The binder covered a stretch of β-sheet and its adjoining loops on the target, a YCII-related domain-containing protein from Actinomycetes.

Target sequence: MYVIVFRYQAPLETVDSLKEAHYTHPEGVFAQGLAQVAGPLEPRRGGVVLAEGPREAVEAAVAADPFVTSGAATAEILCFRPTWRRGGADAGSS

Starting minibinder, 77 residues: GKEKLVEQIRDKDGNSMAILIEEKDGEIYLYLLILLNGELVAFEFIFDTLDEAKEFVSQLDKDNFEKAYRFARANAR

Computed backbone of the complex, before any changes:
Amino acid sequence: MYVIVFRYQAPLETVDSLKEAHYTHPEGVFAQGLAQVAGPLEPRRGGVVLAEGPREAVEAAVAADPFVTSGAATAEILCFRPTWRRGGADAGSS
Amino acid sequence: GKEKLVEQIRDKDGNSMAILIEEKDGEIYLYLLILLNGELVAFEFIFDTLDEAKEFVSQLDKDNFEKAYRFARANAR
Repeated sequence: MYVIVFRYQAPLETVDSLKEAHYTHPEGVFAQGLAQVAGPLEPRRGGVVLAEGPREAVEAAVAADPFVTSGAATAEILCFRPTWRRGGADAGSS
Repeated sequence: GKEKLVEQIRDKDGNSMAILIEEKDGEIYLYLLILLNGELVAFEFIFDTLDEAKEFVSQLDKDNFEKAYRFARANAR
């Protein structure tokens, strides 16, 4: 599982103007079916997307994101395994 | 590579809280992700040391995610 952290490098007006493209770009994390949930950073200096998929697919989709290609945001991909509280079983919990 | 501390806690209503800690360029970045009623809100905190980040985590109410959200929001400046 991946946490994608977008950090805005442009005024929110510019970010907001790209927001539709960010969600709809055919090569992006949303259209490629990689994004599971997205939400803002608080305060709104960036945004976060939780994604699942092959590492190369996630990396490519992030690199294609209109926020990134326009320079309106930088992106960082954090790879992690969810903490599992129940003993011994590989069961989906998130 | 850098060590990441990951904790994920779920409640009985399907809400969740995830805590990720990563060291970057001599600073400690803490990401707190709170999913409440299907909506994700994330926080980023920066500390000088891992011990400071762990102290912040110890103050989060892991049994009340709405209270944890309010605490995090009050400290996110």

All structures were modeled, and every effect on binding is an estimate untested by experiment. Each variant was built on and compared with the reference, the best design up to that point. Residues belong to the binder unless marked as the target's.

Val41→Lys changed a fourth-strand residue that only grazed target Pro40 and Glu42. Its predicted classification was affinity-enhancing, and it became the reference. The lysine still hardly met target Glu42, though Tyr69 gained a hydrogen bond to that glutamate. A positive charge near the acid may have helped, even without a salt bridge.

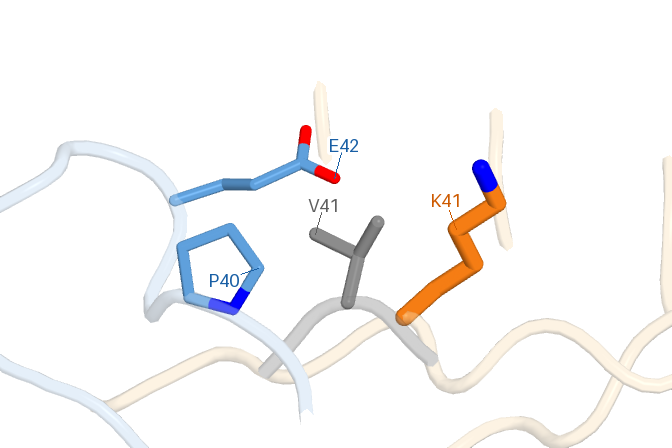
Val41→Lys beside target Pro40 and Glu42, with the old side chain gray, the new one orange and target residues blue. Each close-up shows one of several predicted models, with close polar atoms joined by dashes; the description keeps to bonds found in a majority of the models.

Leu33→Phe enlarged a third-strand side chain that rested on target Val3. In the modeled complex this was an affinity-reducing change, and it was dropped. The ring reached target Val3 and Val48, but Leu40 lost its own contact with the latter, suggesting that the extra bulk displaced a neighbor.

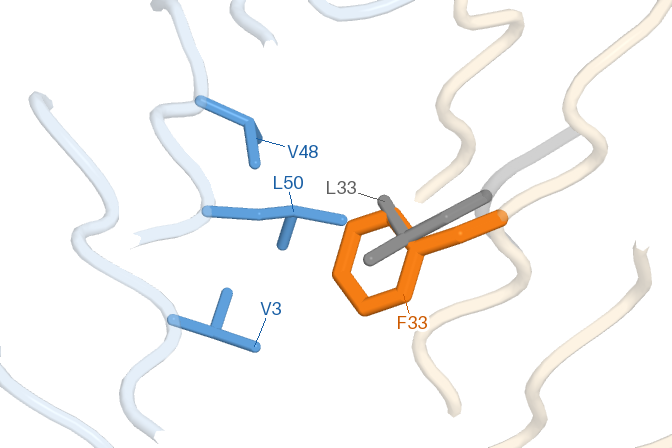
Leu33→Phe with target Val3, Val48 and Leu50.

Ile9→Tyr + Glu22→His replaced an isoleucine with no lasting target contact and a glutamate close to target Glu76. The pair left the design a stronger predicted binder and was carried forward. Tyr9 lay against target Arg85 and His22 against target Leu78, while Gln8 gained hydrogen bonds to the backbone of target Thr83 and Arg85. Both relief of charge repulsion and better engagement of this loop could have contributed.

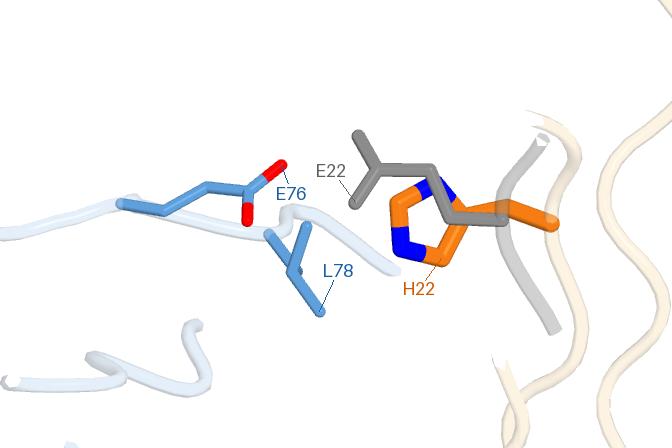
Glu22→His with target Glu76 and Leu78.

Lys4→Leu + Asn75→Met exchanged a lysine hydrogen-bonded to the backbone of target Cys79 and a helix residue with no regular target partner. Binding was predicted to be indistinguishable from that of the reference, which stayed. Neither new side chain settled on the target, so the lysine's bond probably mattered little.

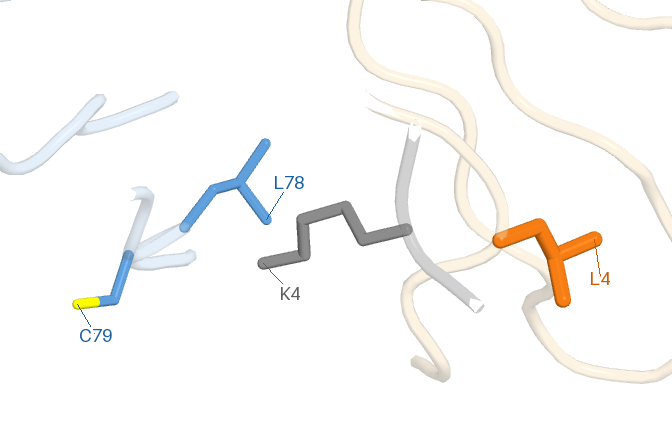
Lys4→Leu with target Leu78 and Cys79.

Leu20→Lys + Phe43→Trp altered residues that leaned on target Phe80 and Glu42, respectively. The variant was expected to fall far short of the reference in binding and was discarded. It could not be placed reliably on the target. Burying a charge against a hydrophobic surface was a plausible cause, although the bulky tryptophan could not be excluded.

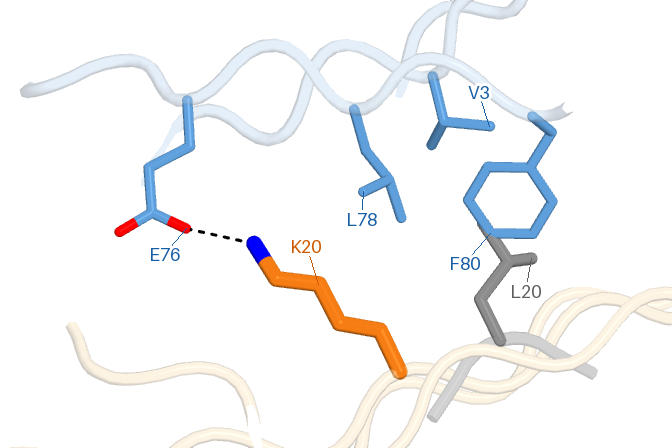
Leu20→Lys with target Val3, Glu76, Leu78 and Phe80.

Leu40→His + Glu44→Ile replaced a leucine covering target Val37, Ala38, Gly39 and Val48, and a glutamate salt-bridged to target Arg7. Together they greatly weakened predicted binding, and neither was kept. No trustworthy bound arrangement emerged. A polar ring on a nonpolar patch, the loss of the charge pair, or both may have been responsible.

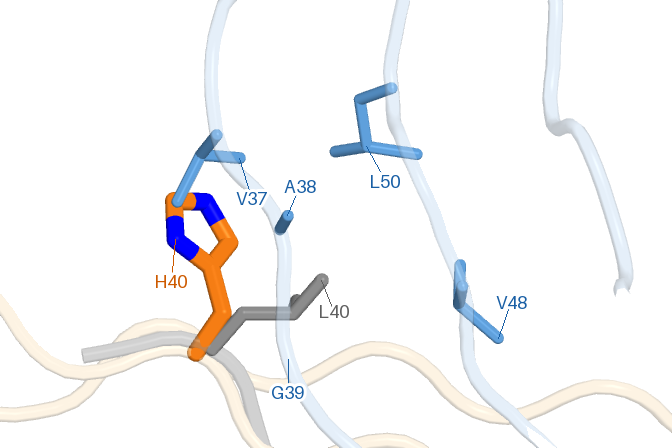
Leu40→His, laid onto the reference's pose, with target Val37, Ala38, Gly39 and Val48.

Glu3→Ile + Ala18→Leu changed positions in the first and second strands that had no consistent target contact. The computed classification was affinity-enhancing, making this the new reference. Ile3 met target Leu78, and Leu18 spanned target Val3 and Phe80. Leu20 also gained contact with target Val3 and Leu78, and Tyr31 hydrogen-bonded to target Arg7. The two mutations seemed jointly to extend a hydrophobic cluster across the sheet.

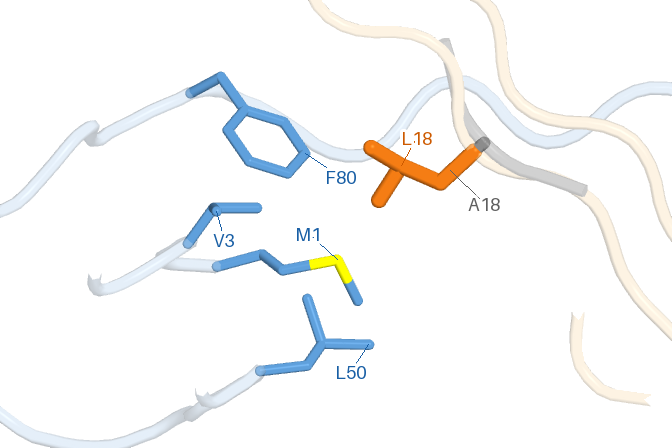
Ala18→Leu with target Met1, Val3, Leu50 and Phe80.

Asp48→Lys + Arg70→Glu reversed a loop charge and a helix charge, neither steadily touching the target. For the modeled complex the change was affinity-neutral, and it was not adopted. The new residues also stayed off the target, which likely explained the indifference.

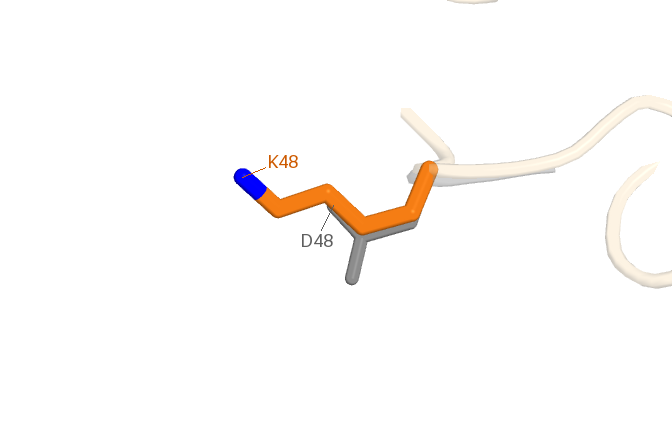
Asp48→Lys, with no target residue near enough to draw.

His22→Tyr + Ile46→Trp put larger aromatics where histidine contacted target Leu78 and isoleucine brushed target Arg45. This left an about equally good binder by prediction, so the reference stood. Tyr22 kept the old contact and hydrogen-bonded to target Glu76, and Trp46 lay along target Arg45. Losses elsewhere, including the bonds from Gly1 to target Glu76 and from Tyr31 to target Arg7, may have offset these gains.

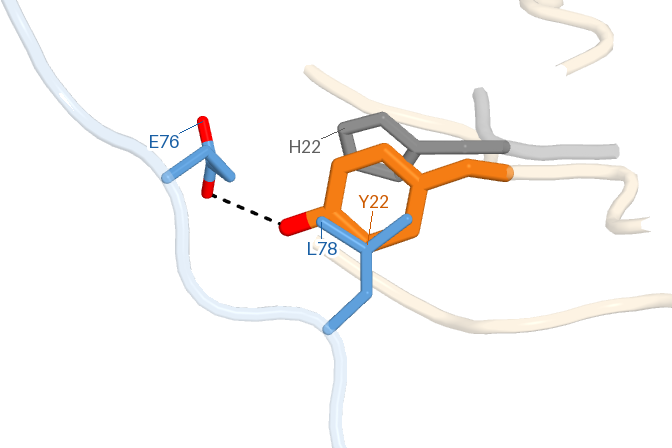
His22→Tyr with target Glu76 and Leu78.

Leu40→Phe + Arg73→Lys changed a leucine then resting on target Val37 and Ala38, and a helix arginine just reaching target Glu42. Predicted binding was hard to tell from the reference's, and the pair was set aside. Phe40 additionally covered target Gly39 and Val48, and Lys73 formed a salt bridge with target Glu42. The patch apparently had room for a nonpolar ring, but the contacts did not explain the lack of gain.

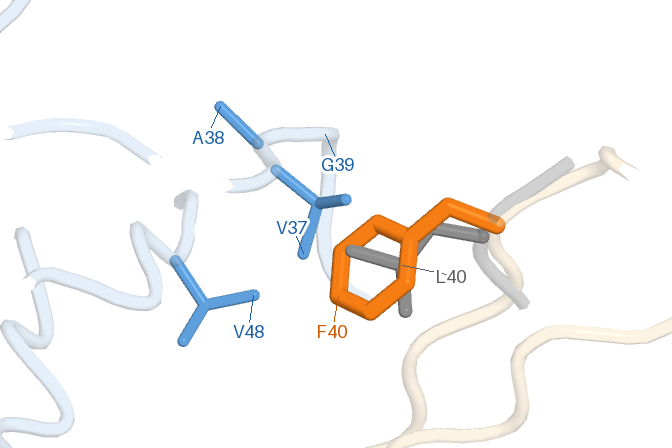
Leu40→Phe with target Val37, Ala38, Gly39 and Val48.

Leu35→Lys introduced a charge at a third-strand position that skimmed target Val37. The variant was expected to roughly equal the reference in binding and was not retained. Lys35 found no stable target partner; presumably it could point into solvent at the rim of the interface.

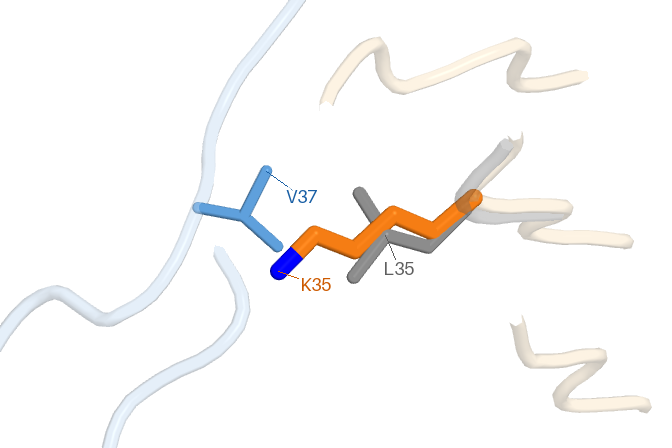
Leu35→Lys with target Val37.

Tyr9→Ser + Phe43→Val removed the rings lying against target Arg85 and Glu42, respectively. This weakened computed binding, and both rings were kept. Val43 still contacted target Glu42, but Ser9 scarcely reached target Arg85 and Arg86, and Gln8 and Arg10 lost hydrogen bonds to that loop. A looser hold there was a likely reason, though neither mutation was tried alone.

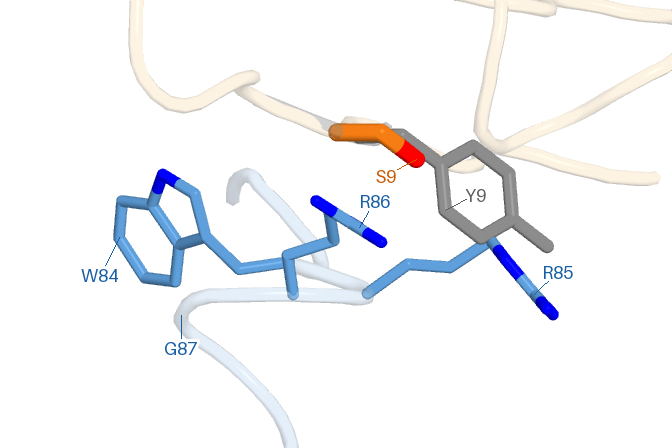
Tyr9→Ser with target Trp84, Arg85, Arg86 and Gly87.

Ser16→Arg + Tyr29→His replaced a serine against target Trp84 and a tyrosine in glancing contact with target Arg7. The prediction classed the pair as affinity-reducing, and it was dropped. Both positions kept their partners, but Leu18 parted from target Val3, Phe65 from target Gly87 and Gly1 from target Glu76. These scattered losses suggested a shift in seating that could not be assigned to either mutation.

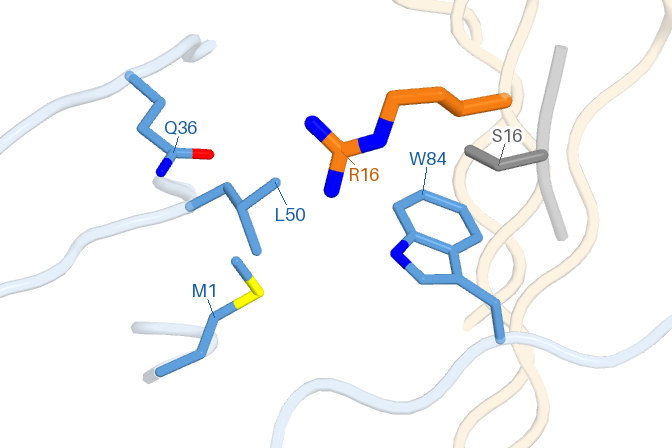
Ser16→Arg with target Met1, Gln36, Leu50 and Trp84.

Phe43→Tyr added a hydroxyl to the fourth-strand ring beside target Glu42. In the modeled complex it was an affinity-neutral change, and phenylalanine stayed. Tyrosine made the same contact, its hydroxyl apparently adding little.

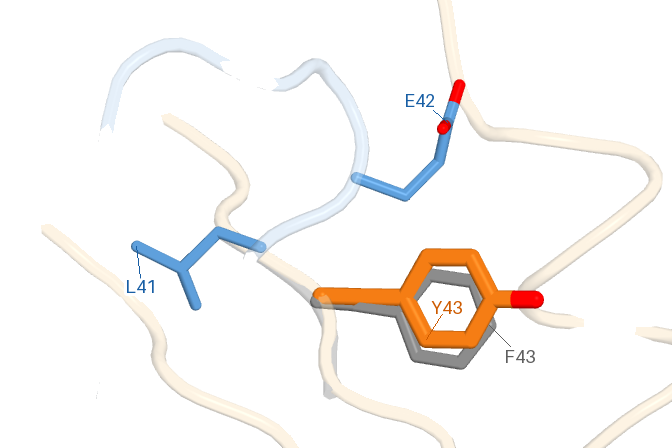
Phe43→Tyr with target Leu41 and Glu42.

Gln8→Glu altered a first-strand residue nestled among target Phe80, Pro82 and Trp84 and hydrogen-bonded to the backbone of target Thr83 and Arg85. It left a weaker predicted binder and was rejected. Glu8 made only marginal contact with the loop, and Arg10 lost its backbone bond to target Arg85. The probable reason was that a carboxylate cannot donate a hydrogen bond as the amide does, and is costly to bury among rings.

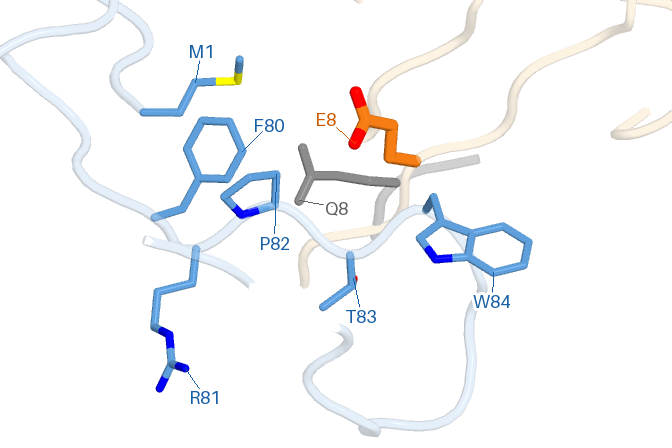
Gln8→Glu with target Phe80, Pro82, Thr83 and Trp84.

Ala42→Thr + Asp63→Leu changed an alanine paired backbone to backbone with target Glu42 and a loop aspartate on the fringe of target Gly87, Gly88 and Ala89. Binding was expected to fall short of the reference's, so neither was adopted. Thr42 kept the pairing, bonded to the backbone of target Pro40 and touched target Val48, while Leu63 met target Ala91. However, Leu18 left target Val3 and Tyr31 left target Leu78, so the local gains may have cost central packing.

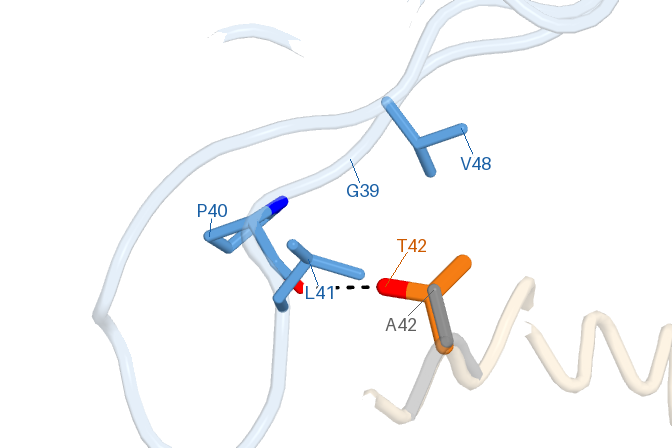
Ala42→Thr with target Gly39, Pro40, Leu41 and Val48.

The best design overall carried Glu3→Ile + Ile9→Tyr + Ala18→Leu + Glu22→His + Val41→Lys, and its predicted binding ranked far above that of the start.

Final sequence: GKIKLVEQYRDKDGNSMLILIHEKDGEIYLYLLILLNGELKAFEFIFDTLDEAKEFVSQLDKDNFEKAYRFARANAR

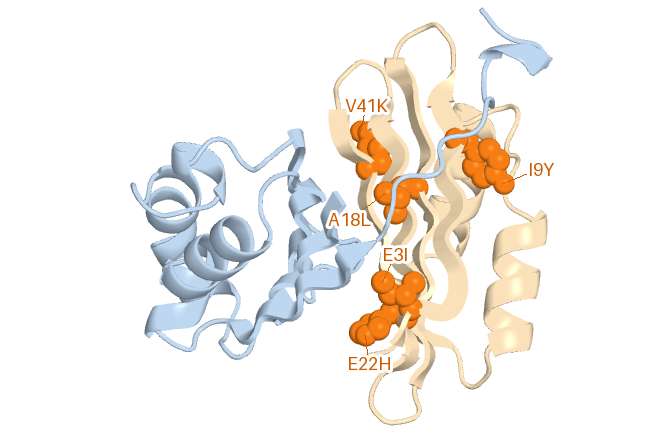
The final complex, with the target pale blue, the binder pale orange and side chains that differ from the start as orange spheres.

Against this target, the predictions favored nonpolar side chains at binder positions 3, 18 and 20 covering target Val3, Leu78 and Phe80, flanked by Tyr31 and by histidine or tyrosine at 22. Along the loop around target Trp84, they favored an amide at 8, supported by an aromatic at 9 and the backbone bonds of Arg10. On the fourth strand, the better designs had leucine or phenylalanine at 40, lysine at 41, alanine at 42, phenylalanine or tyrosine at 43, and glutamate at 44 paired with target Arg7 and Arg45.

The clearest things to avoid were an acid at 8 and phenylalanine at 33, each modeled alone. The largest predicted losses came from pairs that put a charge at 20, or combined a polar ring at 40 with removal of the acid at 44. Charge changes away from the core mattered little at 35, 48 and 70, and added contacts brought no predicted benefit when existing packing was given up for them.